# Side-chain swaps in a nanobody designed against a Terrimonas ferruginea iron chaperone

Target, the iron chaperone or possibly one domain of it: MAFTSIDAYIASCAAEHKEGLEQMRQIIRKAAPGAEEVISYAMPTFRLNDRNLIHFAANKNHIGLYPGPGVIEEFAAETTAYNGSKGSIHFPYDKALPKTLITRMVKAGIRRNEERAAKRAKK

Starting nanobody (VHH): EVQLVESGGGLVQAGGSLRLSCAASGFTYSFYTMYWYRQAPGKEREWVAAIRMDDYITYADSVKGRFTISRDNSKNTVYLQMNSLKPEDTAVYYCNVEVGDDDDDKEEYWGQGTQVTVSS

Co-folded model of the target and the binder:
């Protein structure tokens, strides 16, 4: 198994990247206190209501955040200053994480996750 | 209906090289990671290498510097180039994919495996 926990994942990363990765983890943890920490797709992942909520991962020059396509769309105007790929927003290691922006994206993800869970329960 | 078919295994002398291929079909998911695993006789299956949907690559410590994972999108194929092979690399090598869309539960698919035998 490549990694079995976010702790193991961060421990395997380059020493100079660990602080930023742990900060990302703590921002998400604080914004989503009910979410479970797991590894999916070889990435640190938070789960809520038996589904993935958000992922983050180390890349060579940045931390990637994967908040879901609906959240990406909702925050498109507010994230224009950041590079990204389809589904992700890139946070350079050498710059402070935008704690308030990330928190808002996590909370938007929670609202969408809870709406989907409510629809599944009505089945 | 994801299907994974491995090929390229065989018998090789220690110090030699092999290239494994994993041809994928039925692959329409937005979240995925492709893995190589191996299983030696009498041992548990172990992870070897991974390539994420964004092309970020990771390796198990035992193969770093000797094995290289790569992908050819034009052929929907993932490769494992194995150099400096050792007898302890003898195993059945499996291609595996973890897939999902957005907040759906993930699914996992395995190929049939291909035998690699490294003689001393």
């Amino acid at each position: 198994m490549a990694f079995t926990s976010i702790d193991a994942y961060i421990a395997s990363c380059a020493a100079e990247h660990k602080e930023g990765l742990e900060q990302m983890r703590q921002i998400i943890r604080k914004a989503a206190p009910g979410a479970e920490e797991v590894i999916s797709y070889a990435m640190p992942t938070f789960r809520l209501n038996d589904r993935n909520l958000i992922h983050f991962a180390a890349n060579k020059n940045h931390i990637g955040l994967y908040p879901g396509p609906g959240v990406i769309e909702e925050f498109a105007a507010e994230t224009t200053a950041y590079n990204g790929s389809k589904g992700s927003i890139h946070f350079p290691y050498d710059k402070a994480l935008p704690k308030t922006l990330i928190t808002r994206m996590v909370k938007a993800g929670i609202r969408r996750n809870e709406e989907r869970a409510a629809k599944r329960a009505k089945k | 209906e994801v299907q994974l078919v491995e090929s390229g295994g065989g018998l090789v002398q220690a110090g030699g090289s092999l290239r494994l291929s994993c041809a994928a079909s039925g692959f329409t998911y937005s979240f995925y990671t492709m893995y190589w695993y191996r299983q030696a006789p009498g041992k548990e299956r172990e992870w070897v290498a991974a390539i994420r949907m964004d092309d970020y690559i990771t390796y198990a410590d035992s193969v770093k510097g000797r094995f290289t994972i790569s992908r050819d999108n034009s052929k929907n194929t993932v490769y494992l180039q194995m150099n400096s092979l050792k007898p302890e690399d003898t195993a059945v090598y499996y291609c595996n994919v973890e897939v999902g869309d957005d907040d759906d539960d993930k699914e996992e698919y395995w190929g049939q495996g291909t035998q690699v035998t490294v003689s001393s």

The site centred on target Tyr41, Ala42 and Met43, where a loop meets a strand. Binder Phe31 in CDR1 lay against target Tyr41, Met43, His55 and Tyr66, while binder Thr33, Tyr35 and Glu98 hydrogen-bonded to the loop's backbone. CDR2 reached target Asn59 and Tyr66, the acidic CDR3 met target Arg47, Arg51 and Arg116, and framework Trp47 covered the target's N-terminus.

All structures and changes in binding described here were computed, and none was measured. Numbering is sequential along each chain rather than by an antibody scheme. Swaps always refer to the binder, and each design was compared with its parent, the best design up to that point.

## Design 1

Predicted affinity was far lower with p.Glu98Ile + p.Gly100Asp + p.Asp103Gly. In the parent's CDR3, Glu98 hydrogen-bonded to the backbone of target Tyr41, Gly100 grazed that residue, and Asp103 engaged target Arg51 and Arg116. Losing polar side chains may have mattered, but the variant could not be placed reliably.

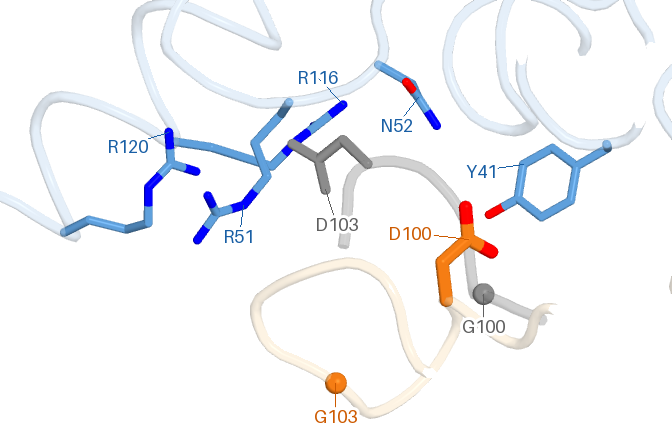
The swaps p.Asp103Gly and p.Gly100Asp, overlaid on the parent's pose near target Tyr41, Arg51 and Arg116, with old side chains gray, new ones orange and target residues blue. These views use one predicted model apiece and draw its polar contacts as dashes; the text follows the consensus of the predictions, so the two can differ.

## Design 2

The combination p.Asp54Asn + p.Tyr56Phe + p.Gly100Ala ranked far worse. In CDR2, Asp54 had hydrogen-bonded to target Tyr66 and Tyr56 had rested on target Asn59. The swaps removed only a charge and a hydroxyl and added a methyl group, yet no dependable binding geometry emerged to show which mattered.

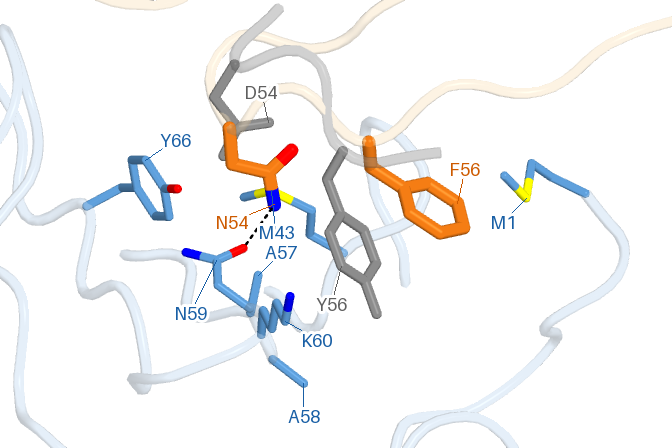
The swaps p.Tyr56Phe and p.Asp54Asn with target Asn59, Lys60 and Tyr66.

## Design 3

Computed binding fell sharply with p.Arg52Lys + p.Asp54Glu + p.Asp102Tyr. The parent's Arg52 and Asp54 hydrogen-bonded to target Asn59 and Tyr66, respectively, and its Asp102 touched target Pro69. Both CDR2 swaps preserved charge, so shape and reach may matter there, although the variant's placement was uncertain and the new CDR3 tyrosine could also be responsible.

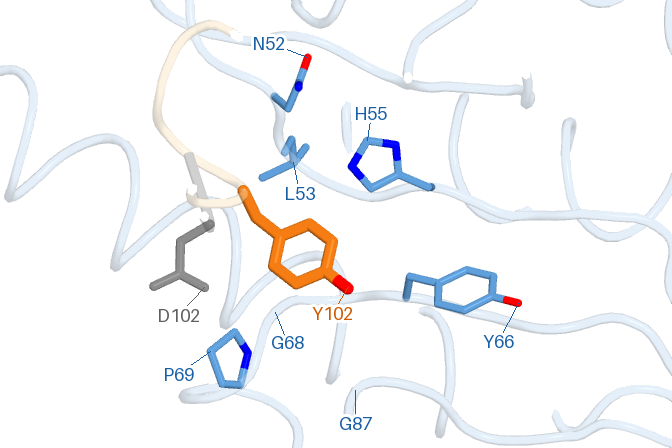
The swap p.Asp102Tyr with target Tyr66, Gly68 and Pro69.

## Design 4

The pair p.Tyr32Trp + p.Glu98Ile was predicted to destabilize the complex greatly. Binder Tyr32 had only brushed target Tyr41, whereas binder Glu98 had bonded to its backbone, which an isoleucine side chain cannot do. As in design 1, the modelled arrangement was unreliable, casting suspicion on the shared Ile98 without isolating it.

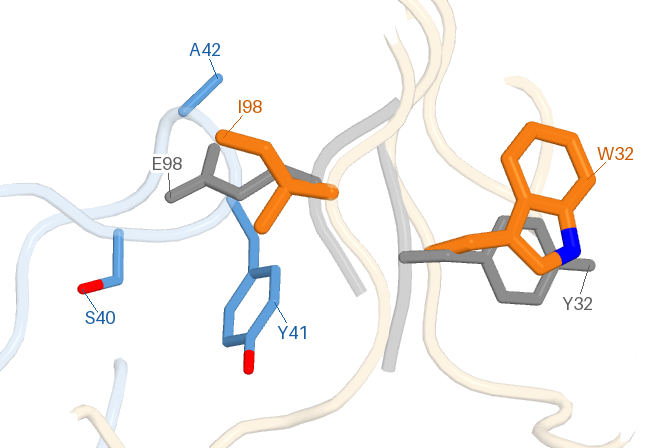
The swaps p.Glu98Ile and p.Tyr32Trp, overlaid on the parent's pose beside target Ser40, Tyr41 and Ala42.

## Design 5

With p.Tyr32Thr + p.Lys106Arg, the design ranked better and became the parent. Thr32 in CDR1 made no lasting contact, and Arg106 in CDR3 lay against target Tyr41 as lysine had. Binder Arg52 gained contact with target Ala42, while binder Asp105 lost its salt bridge to target Arg51. Arginine's flat guanidinium group may suit the aromatic ring, but neither swap was tested alone.

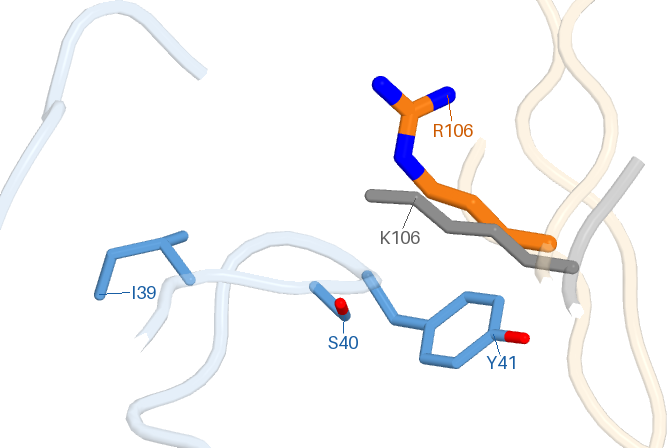
The swap p.Lys106Arg with target Ile39, Ser40 and Tyr41.

## Design 6

Computed binding went up with p.Thr58Leu + p.Asp102Glu + p.Asp103Tyr, and all were carried forward. Leu58 in CDR2 reached target Phe3, where threonine had made no consistent contact, and binder Glu102 stayed on target Pro69. Binder Tyr103 traded a salt bridge to target Arg116 and a backbone hydrogen bond to target Arg51 for packing against target Gly68, Pro69 and Arg116. Burying more nonpolar surface at either patch could explain the gain.

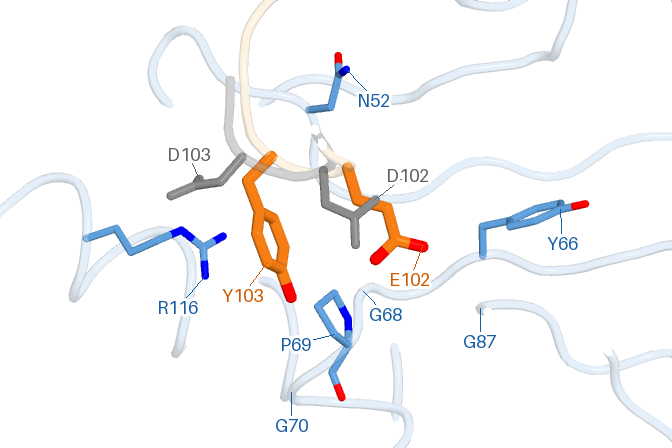
The swaps p.Asp103Tyr and p.Asp102Glu with target Gly68, Pro69 and Arg116.

## Design 7

The design carrying p.Tyr35Phe + p.Tyr56Gly + p.Tyr103Glu was expected to be a weaker binder. Its Phe35 still touched target Ala42 but lacked the hydroxyl that had bonded to the backbone, and its Gly56 left target Asn59 without the tyrosine's support. Binder Glu103 restored a salt bridge to target Arg116 at the expense of aromatic packing. That charge pair apparently did not offset the combined losses.

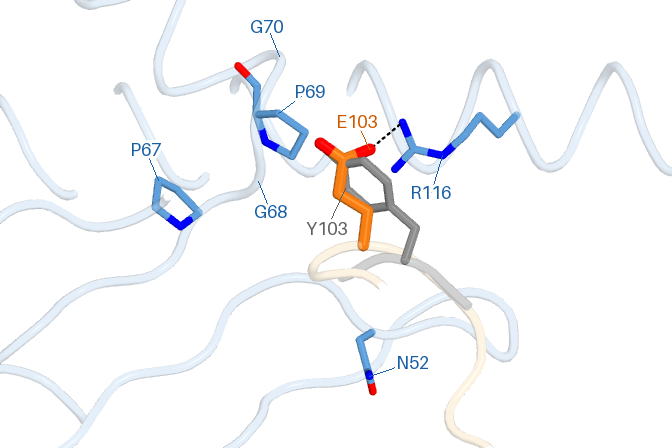
The swap p.Tyr103Glu with target Gly68, Pro69 and Arg116.

## Design 8

Predicted affinity dropped steeply with p.Phe31Leu + p.Glu102Arg. Binder Leu31 kept none of phenylalanine's contacts with target Tyr41, Met43, His55 and Tyr66, and binder Arg102 met target Tyr41 and Asn52 instead of Pro69. The nanobody shifted, and its Asp105 lost the salt bridge to target Arg47. The largely aromatic patch may need a ring, though the charge reversal could also have driven the movement.

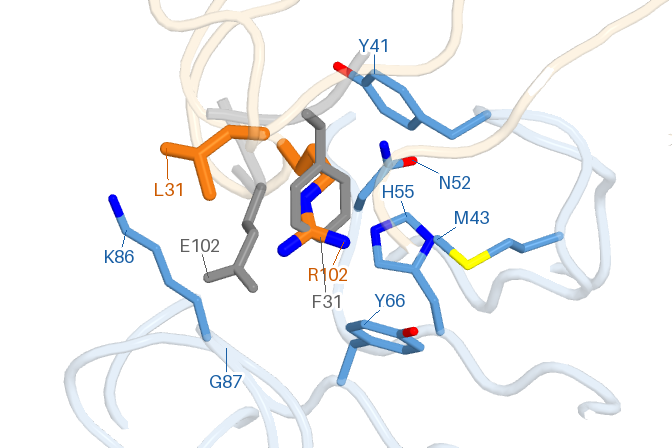
The swaps p.Glu102Arg and p.Phe31Leu with target Tyr41, Met43, Asn52, His55 and Tyr66.

## Design 9

The CDR2 swaps p.Met53Leu + p.Leu58Tyr were predicted to stabilize the complex, and both were kept. Binder Leu53 retained methionine's contacts with target Tyr41 and Met43 and added target Tyr66. Binder Tyr58 stayed on target Phe3, reached target Ala42 and hydrogen-bonded to target Tyr9. Binder Arg52 also regained target Met43 and Asn59 while leaving Ala42. Fuller packing and the added hydroxyl may both have contributed.

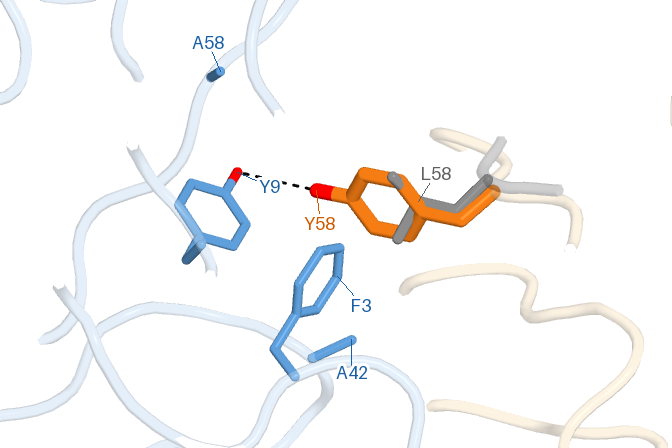
The swap p.Leu58Tyr with target Phe3, Tyr9 and Ala42.

## Design 10

Introducing p.Leu53Tyr + p.Tyr56Trp + p.Glu102Asp made the design rank much worse. Binder Tyr53 kept target Tyr66 and bonded to the backbone of target Lys86, but gave up target Tyr41 and Met43. Binder Trp56 spread over target Ala58 to Lys60, bonding to the Ala58 backbone as binder Arg52 lost its own bond there. Binder Asp102 remained on target Pro69. The larger rings may have traded central interactions for less useful peripheral ones.

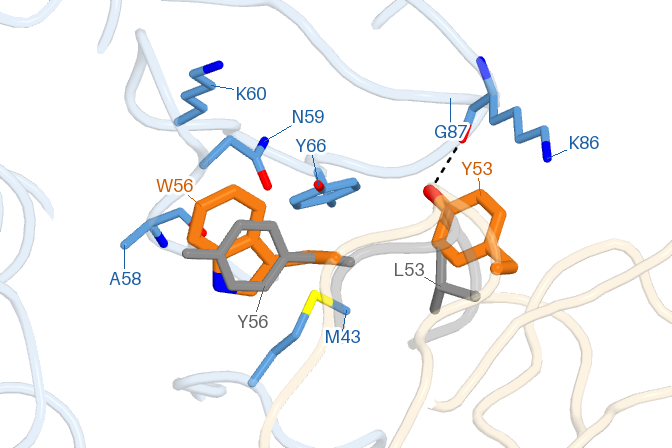
The swaps p.Leu53Tyr and p.Tyr56Trp with target Ala58, Asn59, Lys60, Tyr66 and Lys86.

## Design 11

Computed binding was essentially unchanged by p.Thr32Tyr + p.Asp105Val, and the parent was retained. Binder Tyr32 again grazed target Tyr41. In this parent, Asp105 formed salt bridges with target Arg47 and Arg51, whereas valine merely skimmed Arg51. Those bridges may contribute little, or new contacts from binder Tyr56 to target Ala58 and binder Tyr58 to the target Ala42 backbone may have compensated.

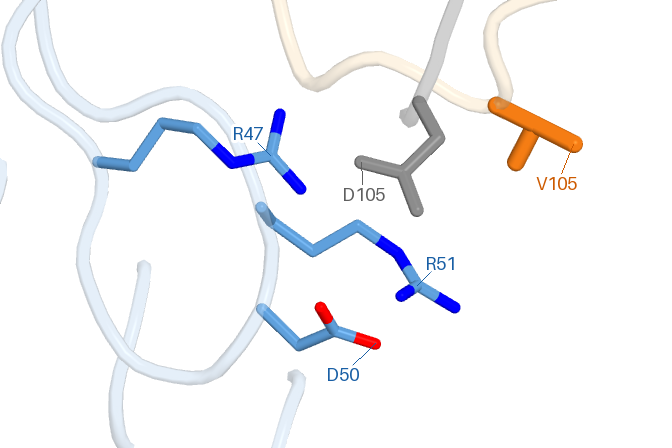
The swap p.Asp105Val with target Arg47, Asp50 and Arg51.

## Design 12

A far weaker binder was expected from p.Phe31Asp + p.Asp105Glu. Binder Asp31 abandoned the patch around target Tyr41 for a salt bridge with target Lys86, and binder Glu105 lost aspartate's bridges despite keeping its charge. Binder Leu53, Glu102 and Arg106 also lost contacts. Since design 11 had tolerated losing those bridges, removal of the Phe31 ring is the likelier cause.

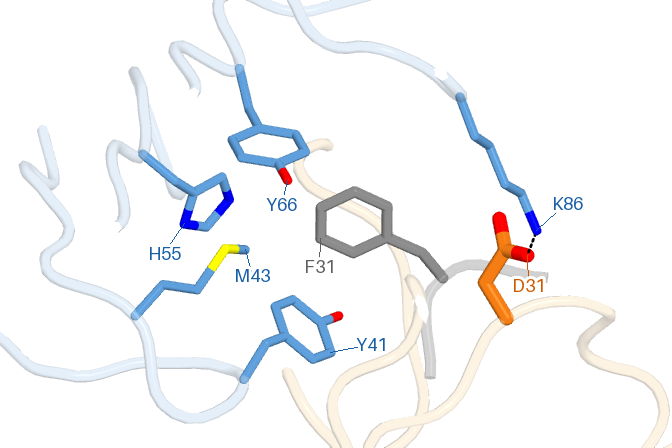
The swap p.Phe31Asp with target Tyr41, Met43, His55, Tyr66 and Lys86.

## Design 13

Together, p.Tyr35Met + p.Arg52Trp + p.Val99Met were predicted to destabilize the complex severely. The parent's Tyr35 bonded to the target Ala42 backbone, and its Arg52 to target Tyr9, Asn59 and the Ala58 backbone, while its Val99 hardly met the target. Methionine and tryptophan probably could not reproduce this network, but no trustworthy model of the new contacts was obtained.

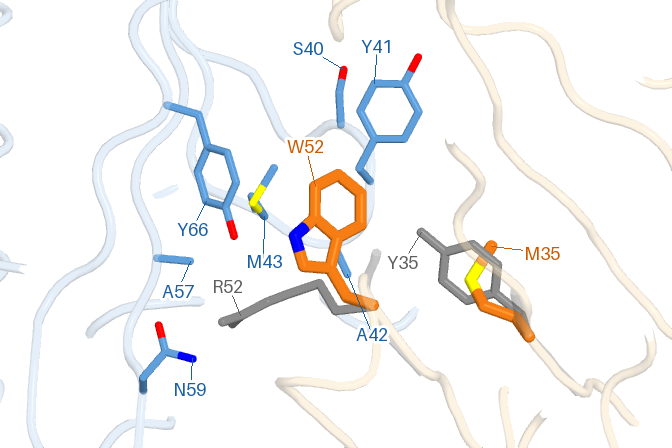
The swaps p.Arg52Trp and p.Tyr35Met, overlaid on the parent's pose near target Ala42, Met43 and Asn59.

## Design 14

Predicted affinity was lower for p.Tyr35Met + p.Asp104Glu. Binder Met35 lost both the hydrogen bond and the packing at target Ala42. In CDR3, Glu104 paired with target Arg116 instead of Arg51 and made a main-chain hydrogen bond with target Asn52. As in design 7, the decline was consistent with a useful Tyr35 hydroxyl, although that swap was not isolated.

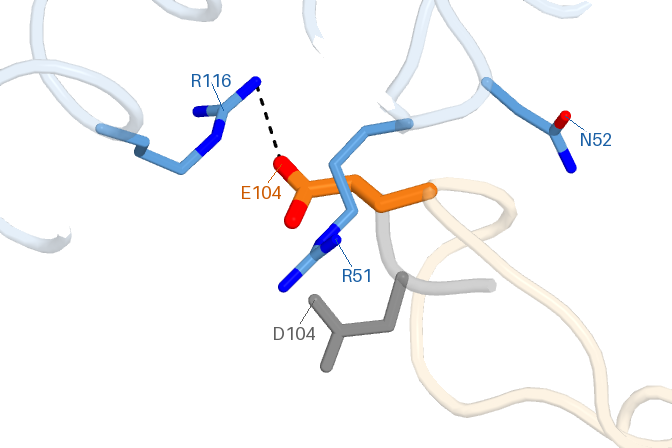
The swap p.Asp104Glu with target Arg51, Asn52 and Arg116.

## Design 15

The pair p.Arg52Trp + p.Val99Ile ranked far worse. The nanobody was repositioned, and its Trp52 exchanged arginine's hydrogen bonds for packing against target Tyr41, Met43, His55 and Tyr66. Binder Phe31 lost most of that same patch, and binder Ile99 had no persistent partner. Tryptophan may thus have competed with the existing anchor, at a cost that new CDR3 contacts did not recover.

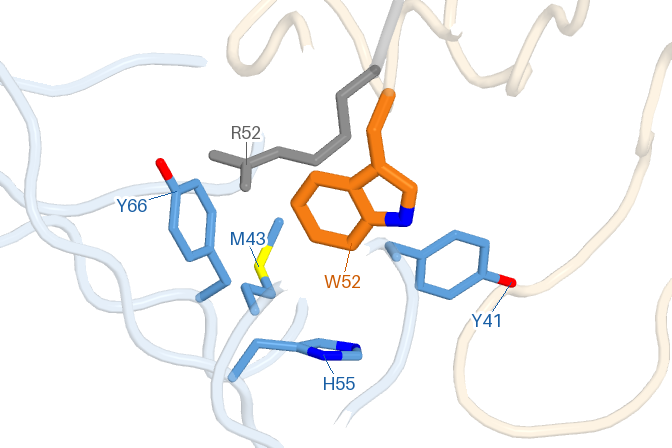
The swap p.Arg52Trp, with the parent overlaid on the new pose near target Tyr41, Met43, His55 and Tyr66.

## Design 16

Computed binding went down markedly with p.Asp54Glu + p.Val99Thr. Binder Glu54 lost the hydrogen bond to target Tyr66, while binder Thr99, like valine, only brushed target Tyr41. Binder Arg52 lost its bonds to target Ala58 and Asn59, and binder Leu53 left target Tyr66. Glutamate's extra methylene may have unsettled CDR2, though an effect of Thr99 cannot be excluded.

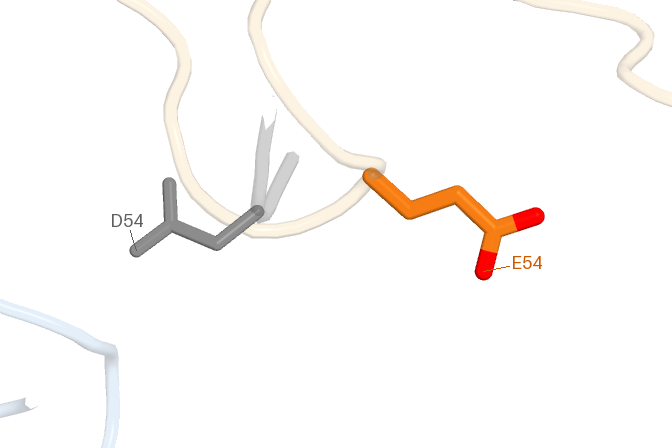
The swap p.Asp54Glu, with the parent overlaid on the new pose and no target residue near enough to be drawn.

## The final design and what the target favors

Design 9 was the best overall: EVQLVESGGGLVQAGGSLRLSCAASGFTYSFTTMYWYRQAPGKEREWVAAIRLDDYIYYADSVKGRFTISRDNSKNTVYLQMNSLKPEDTAVYYCNVEVGDEYDDREEYWGQGTQVTVSS

It carried p.Tyr32Thr + p.Met53Leu + p.Thr58Tyr + p.Asp102Glu + p.Asp103Tyr + p.Lys106Arg, ranked far better than the starting nanobody, and had a confidently predicted interface.

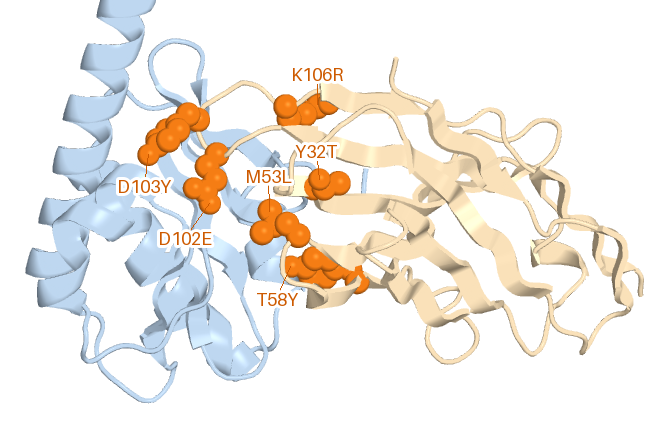
The final complex, with the target pale blue, the binder pale orange and side chains that differ from the start as orange spheres.

Because swaps were always combined, preferences at single positions remain inferences. The predictions favor covering target Tyr41, Met43 and Tyr66 with an aromatic ring at binder position 31 and an aliphatic side chain at 53. Around this core, they favor hydrogen bonds from binder Thr33, Tyr35 and Glu98 to the target loop's backbone, from binder Arg52 to target Tyr9, Ala58 and Asn59, and from the short binder Asp54 to target Tyr66.

At the edges, the favored binder placed Tyr58 against target Phe3 and Tyr9, Tyr103 against target Pro69 and Arg116, and Arg106 against target Tyr41. Acidic binder residues at 104 and 105 complemented target Arg47 and Arg51, although the bridges from 105 appeared dispensable.

The predictions argue against removing the binder's ring at 31, its hydroxyl at 35 or its carboxylate at 98, against larger aromatics at 52, 53 and 56, and against even conservative swaps at 54. They favor keeping the central packing and hydrogen bonds over trading them for new salt bridges.